Engineer: The target is the CdiA toxin EC869-like domain-containing protein: MIDRFENGLATSIKSIDLDAATYQSGSTLTRTLNGYVDKVAGFQGRTWAGVRIRGQDITGRALDLAIPHSGSAAQQAIISQTVKYGASRGVTVNVIPFP

The starting minibinder is: HKLSDEEIERLLKKVAANLRKEAKKAKSKKEAKTIMMFKDALEHDFEMYVNGEGGYDYEFFLSMVEDFIKAAKEYPEVRKHLQDFLDLLQ

Predicted starting complex, target first:
Amino acid sequence: MIDRFENGLATSIKSIDLDAATYQSGSTLTRTLNGYVDKVAGFQGRTWAGVRIRGQDITGRALDLAIPHSGSAAQQAIISQTVKYGASRGVTVNVIPFP
Amino acid sequence: HKLSDEEIERLLKKVAANLRKEAKKAKSKKEAKTIMMFKDALEHDFEMYVNGEGGYDYEFFLSMVEDFIKAAKEYPEVRKHLQDFLDLLQ
């Protein structure tokens, strides 16, 4: 789901708790993060409360990952791979440390 | 590419077995989990490649293995197993 649309940039924001049991699986973490990328990559617009966003209005796509703390070496590698995967799908992945 | 997907899968299973052995030798539960996560992620990336999912072509898969090698700098035995695997694929 798109959380922000500004100047043609569609942004999804996801918070990831790397201590969660489900993210102690490398395959689960990878699948989850790539899934977020895929949803942003496939966003073609919607109408919400009278405001229409059309596919042609989208000039950029971003995924902001809010990560509360650094994870294990493997988790950090998987997050870096998600950035690479995002770029291959036309999605800029921004990794944001937890405030 | 020189090796069939089946040949690569056999090599991957050997790497996975070696990583499992390294996890059993790990100094802490945290290190063992980290090693197992490298194994799980490698296996998943290969699955994406062989199934043709998400734009995972052969070169993309190799670049992921290279990234795992870099990320495992504090895990020299993991790095060695991954590097040996990568060398056989090239």

Analyst: All structures and outcomes here are computed, with no lab measurement.

Engineer: Suppose someone changes the binder's Lys33 to Asn. Is that an upgrade?

Analyst: Yes, a predicted upgrade, and it becomes the template. Lys33, in helix 2, has no stable partner, whereas the shorter amide of Asn hydrogen-bonds to Gln24 in a target loop.

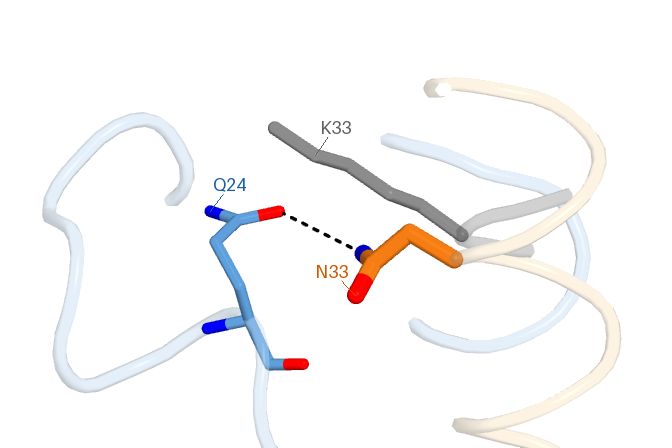
Lys33 to Asn beside target Gln24, with the old side chain gray, the new orange and target residues blue. Throughout, dashed lines are the polar contacts of just the one model drawn; a bond that most other predictions lack is treated as absent in the text.

Engineer: Is Phe38 to Pro, with Gly54 to Asp, bad news for binding?

Analyst: Yes, very bad news in the prediction, so the template stays. Phe38, in helix 2, rests on target Ala73 and Ala74, while the loop's Gly54 grazes target Tyr85. The variant cannot be placed reliably. Proline may disrupt the helix, but either edit could be responsible.

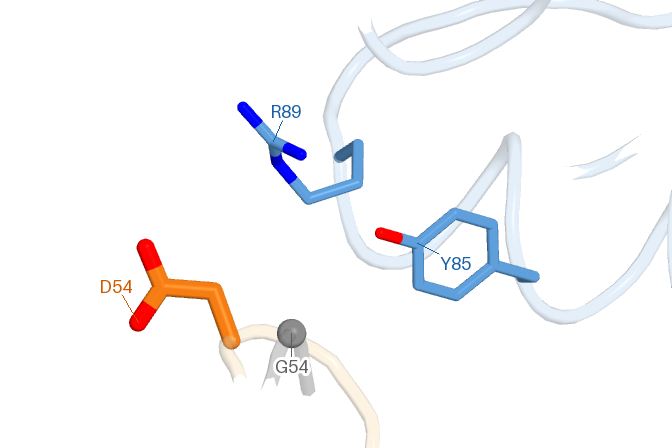
Gly54 to Asp, overlaid on the template's pose, near target Tyr85 and Arg89.

Engineer: What does Phe38 to Trp, plus Phe68 to Tyr, do to affinity?

Analyst: It sharply lowers predicted affinity, and both edits are dropped. Phe68, in helix 3, normally lies against target Ala77 and Gln81. Both replacements add bulk and polarity, perhaps too much for these alanine surfaces, but no dependable pose emerges and their effects cannot be separated.

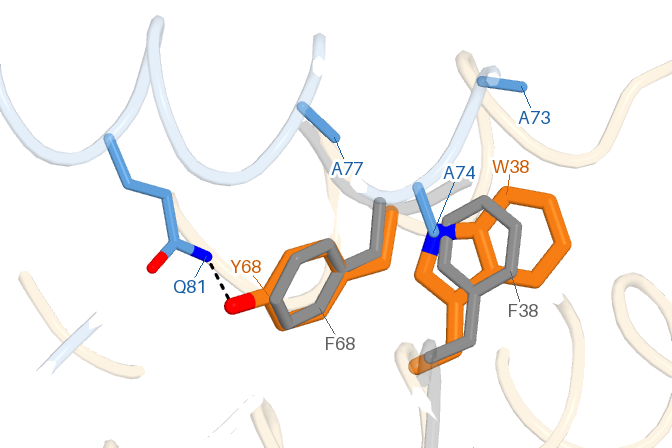
Phe38 to Trp and Phe68 to Tyr, with target Ala73, Ala74, Ala77 and Gln81.

Engineer: Can I order Phe38 to Ala with Met64 to Ile without losing binding?

Analyst: No, predicted binding drops steeply. In the template we keep, Met64 of helix 3 touches target Gln81 and makes a backbone hydrogen bond with it. Ala removes the ring at 38, and Ile branches close to the helix backbone. Either might hurt, and the variant's placement is too uncertain to say which.

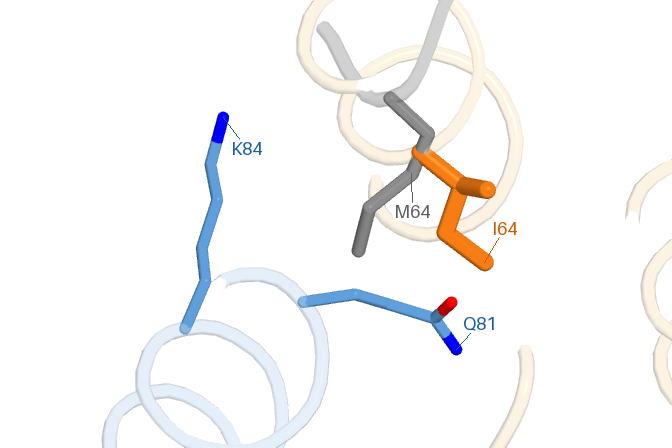
Met64 to Ile near target Gln81 and Lys84.

Engineer: Would His44 to Glu be an upgrade?

Analyst: No, a predicted downgrade, so His stays. Both residues sit against target Ser27 and Thr30 from helix 2, and Glu adds a salt bridge to target Arg31. Other contacts shift both ways, including the loss of binder Tyr56's hydrogen bond to target Asn34. An added charge pair evidently guarantees nothing.

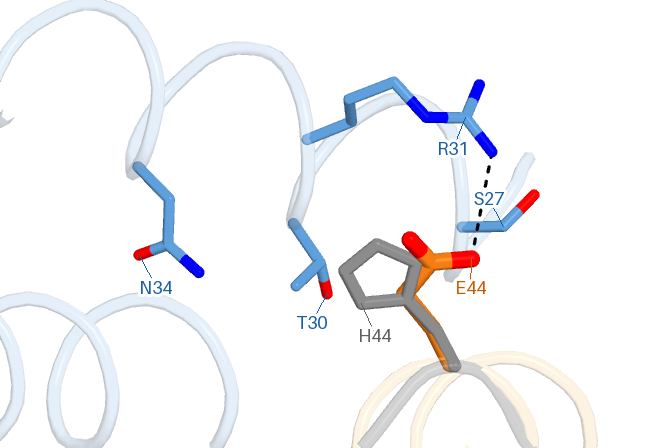
His44 to Glu among target Ser27, Thr30, Arg31 and Asn34.

Engineer: Is Glu53 to Arg bad news?

Analyst: No, the prediction is good news, and this step updates the template. Neither side chain at this loop position keeps hold of the target, though binder Ser63 gains a hydrogen bond to target Lys84. The charge reversal may help at a distance, but the local contacts don't explain the gain.

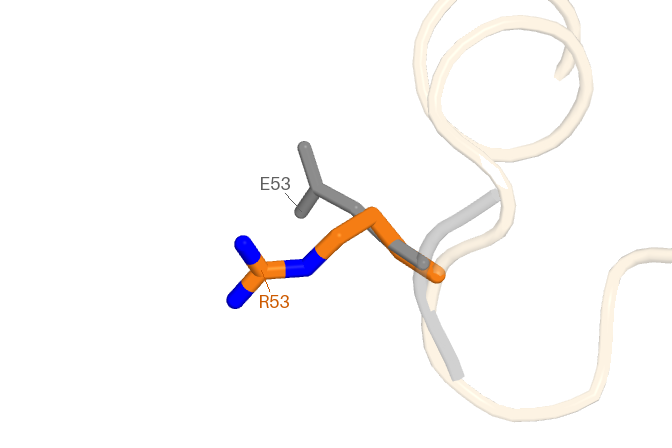
Glu53 to Arg, with no target residue close enough to draw.

Engineer: What does Phe38 to Tyr do to affinity?

Analyst: Predicted affinity falls a long way, so Phe remains. Tyr keeps target Ala74 but loses Ala73, and binder Asn33 loses its hydrogen bond to target Gln24. Since a single hydroxyl does this, the alanine patch seems to need a closely fitting, nonpolar ring.

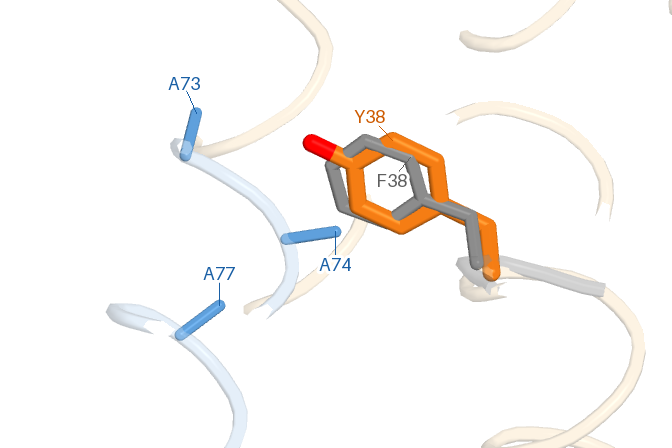
Phe38 to Tyr beside target Ala73, Ala74 and Ala77.

Engineer: Can I order Met37 to Phe without losing binding?

Analyst: No, binding is expected to drop heavily, and the template stands. Met37, in helix 2, lies against target Gln24, Ser25, Gly26 and Gln75. Phe adds target Ala74 and Ile78, but the binder's Phe38 loses Ala73, and its Asn33 and Ser63 lose their hydrogen bonds. The rigid ring may push its neighbors out of place.

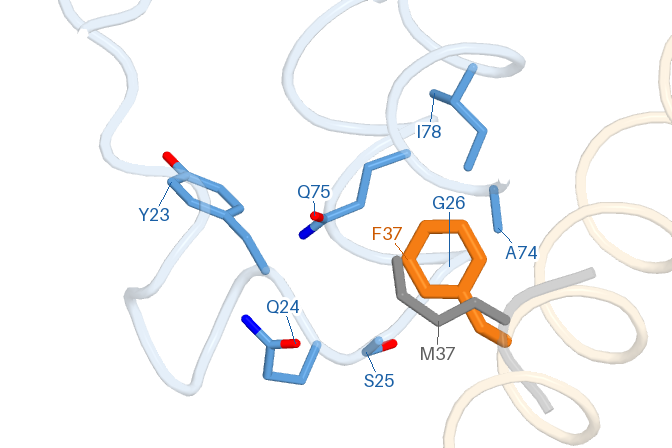
Met37 to Phe between target Tyr23 through Gly26 and Ala74, Gln75 and Ile78.

Engineer: Suppose we change Phe60 to Tyr. Is that an upgrade?

Analyst: No, a computed downgrade, which we discard. Phe60, in helix 3, leans on target Lys84 and Tyr85. Tyr keeps Lys84 but trades the packing on Tyr85 for a hydrogen bond to its backbone. The nonpolar contact is apparently worth more.

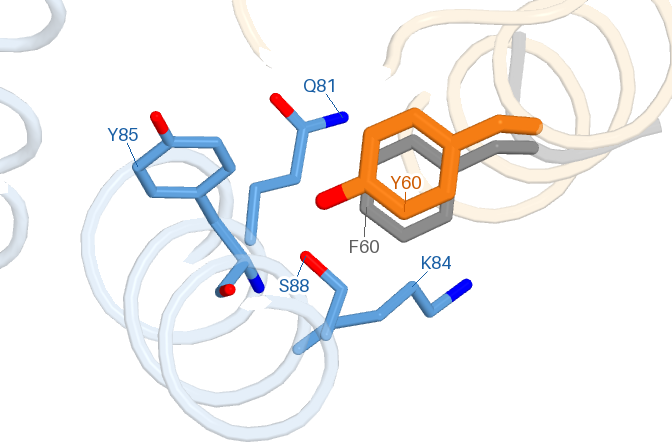
Phe60 to Tyr with target Gln81, Lys84, Tyr85 and Ser88.

Engineer: Is Lys14 to Arg, with Met37 to Leu, bad news?

Analyst: No, predicted binding improves, and both join the template. Position 14, in helix 1, has no lasting target contact either way. Leu37 keeps target Gln24 and Ser25 and exchanges Gly26 and Gln75 for Ala74 and Ile78. Binder Asp40 and Asp67 gain contacts, while Asn33 and Ser63 lose hydrogen bonds. A compact hydrophobe plausibly suits this spot, though the credit belongs to the pair.

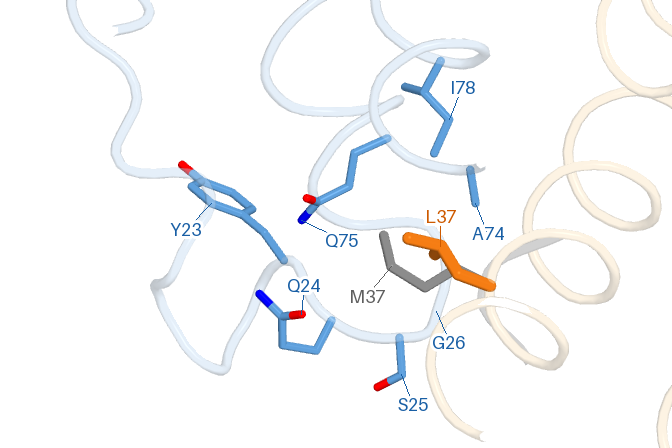
Met37 to Leu between target Tyr23 through Gly26 and Ala74, Gln75 and Ile78.

Engineer: What does Phe60 to Val do to affinity?

Analyst: It greatly lowers predicted affinity, so we keep Phe. Val loses both target Lys84 and Tyr85, probably because it is too short. Tyr, which still reaches Lys84, costs less, so both length and nonpolar character seem to matter.

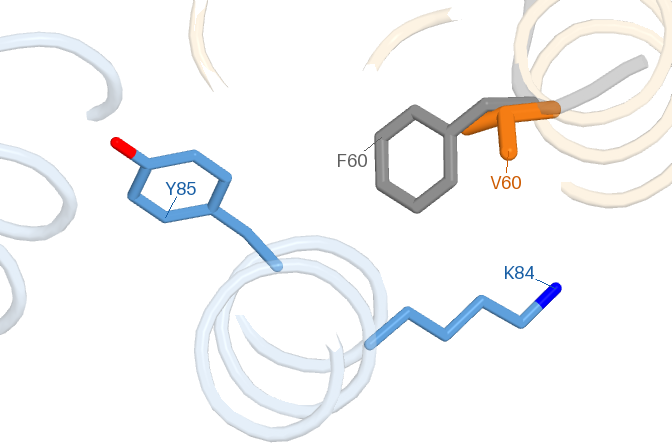
Phe60 to Val near target Lys84 and Tyr85.

Engineer: Can I order Asn33 to Gln with Leu37 to Glu without losing binding?

Analyst: No, expect a large drop, and neither is kept. Gln33 settles against target Gln24, which Asn now only brushes. Glu37 hydrogen-bonds to target Ser72 but gives up Ser25, Ala74 and Ile78. Putting a charge by that nonpolar surface is a plausible cost, though this step doesn't isolate it.

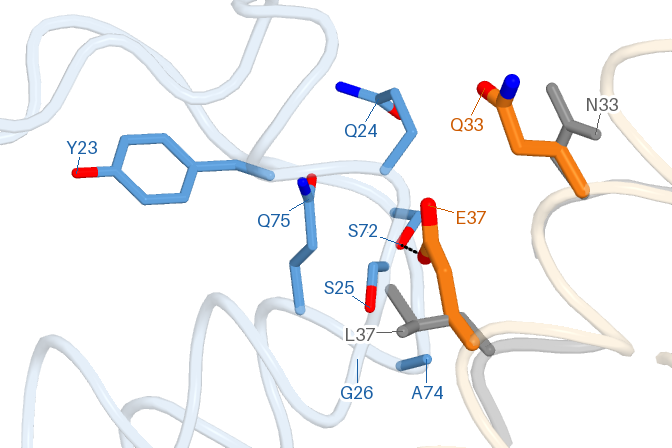
Asn33 to Gln and Leu37 to Glu, with target Tyr23 through Gly26, Ser72, Ala74 and Gln75.

Engineer: Would Asp67 to Thr be an upgrade?

Analyst: No, a major predicted downgrade, so the template is unchanged. Asp67, in helix 3, touches target Gln81 and forms a salt bridge with Lys84. Thr offers Lys84 only a hydrogen bond and moves from Gln81 to target Ala77. It may give up the charge pair without enough packing in return.

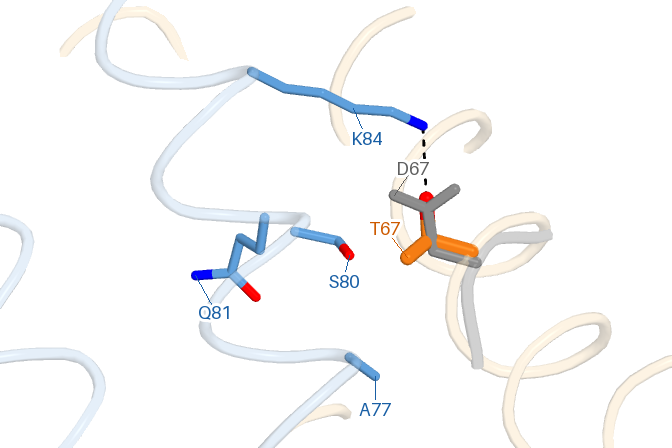
Asp67 to Thr with target Ala77, Ser80, Gln81 and Lys84.

Engineer: Is the binder's Tyr75 to Ile bad news?

Analyst: Yes, predicted binding weakens, so Tyr stays. This loop residue only skims target Ala73, and Ile makes no stable contact. Binder Tyr56 also loses target Asn34, and binder Asp67 loses Gln81. So faint a local contact hardly explains the result.

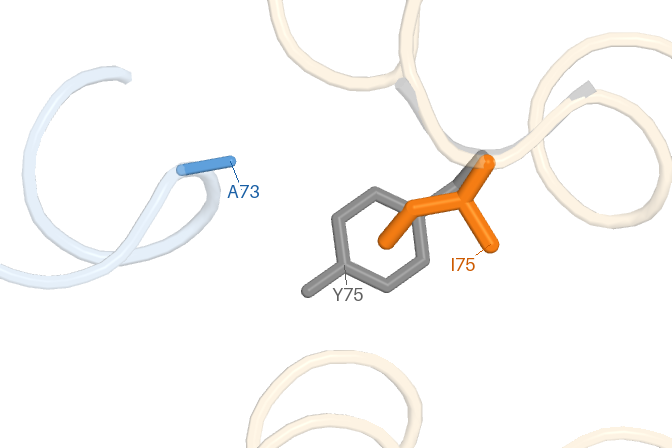
Tyr75 to Ile near target Ala73.

Engineer: What does Asp67 to Arg do to affinity?

Analyst: It lowers predicted affinity drastically, and we discard it. No trustworthy pose emerges. Arg puts a positive charge where Asp pairs with target Lys84, so repulsion is a reasonable guess.

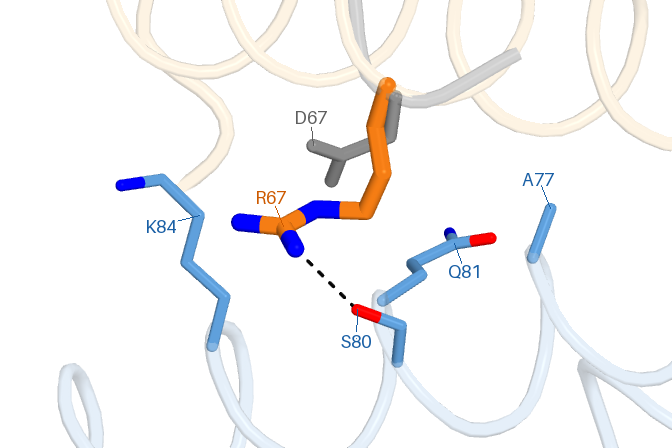
Asp67 to Arg with target Ala77, Ser80, Gln81 and Lys84.

Engineer: Can I order Asp40 to Gly with Asp67 to Met without losing binding?

Analyst: Yes, binding is predicted to improve, and this becomes the template. Gly40, in helix 2, gives up Asp's hydrogen bond to the backbone of target Gly26 and only grazes Gly26 and Ser27. Met67 replaces the salt bridge with packing along target Ser80 and Gln81, so that bridge is dispensable in this combination.

Binder Ala41 gains target Thr30 and binder Glu47 pairs with target Arg31, while a few other contacts fade. Removing a side chain may let helix 2 resettle, but neither edit can be credited alone.

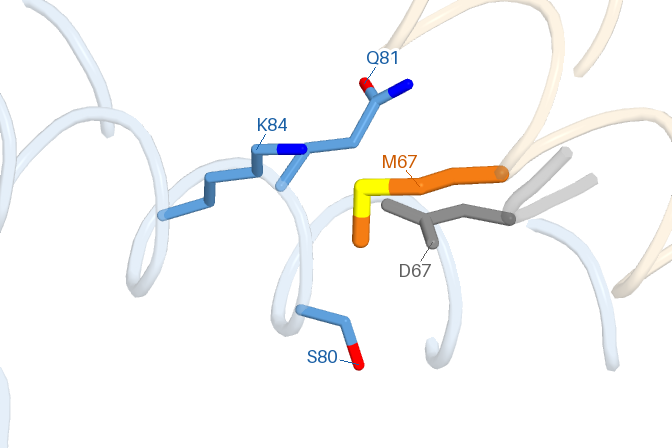
Asp67 to Met beside target Ser80, Gln81 and Lys84.

Engineer: Which design comes out best overall?

Analyst: This template, which is predicted to bind far better than the start, with a confidently modelled interface. It carries Lys14 to Arg, Lys33 to Asn, Met37 to Leu, Asp40 to Gly, Glu53 to Arg and Asp67 to Met.

Its sequence is: HKLSDEEIERLLKRVAANLRKEAKKAKSKKEANTIMLFKGALEHDFEMYVNGRGGYDYEFFLSMVEMFIKAAKEYPEVRKHLQDFLDLLQ

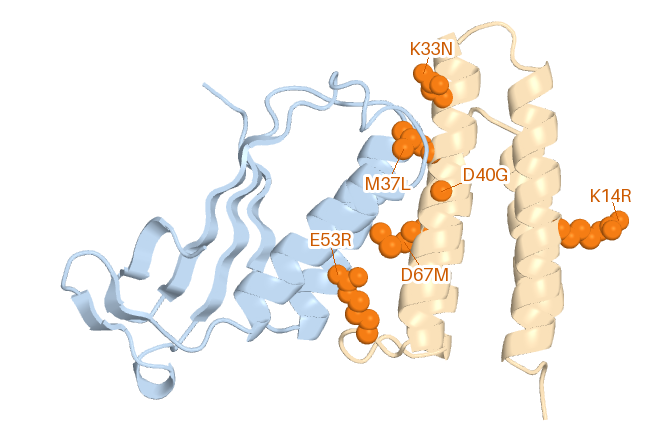
The final complex, with the target pale blue, the binder pale orange and changed side chains as orange spheres.

Engineer: So what does this target want from a binder?

Analyst: The predictions favor well-fitted nonpolar side chains on helices 2 and 3: Phe38 on target Ala73 and Ala74, Phe60 on target Lys84 and Tyr85, and a medium hydrophobe such as Leu37 between the target's Gln24 loop and Ala74. Binder Met64, Phe68 and Met67, the last tested alongside Gly40, line the target helix around Gln81.

Polar partners complete the final model, with binder Asn33 by target Gln24, His44 on Thr30, Asp45 bonded to Gln81, Glu47 paired with Arg31, Arg53 with Asp38, and Ser63 with Lys84.

The predictions disfavor hydroxyls on the rings at 38 and 60, Val at 60, Phe or possibly a charge at 37, Glu at 44, Thr or Arg at 67, and Ile at 75. An extra hydrogen bond or salt bridge tends not to pay when it disturbs the packing.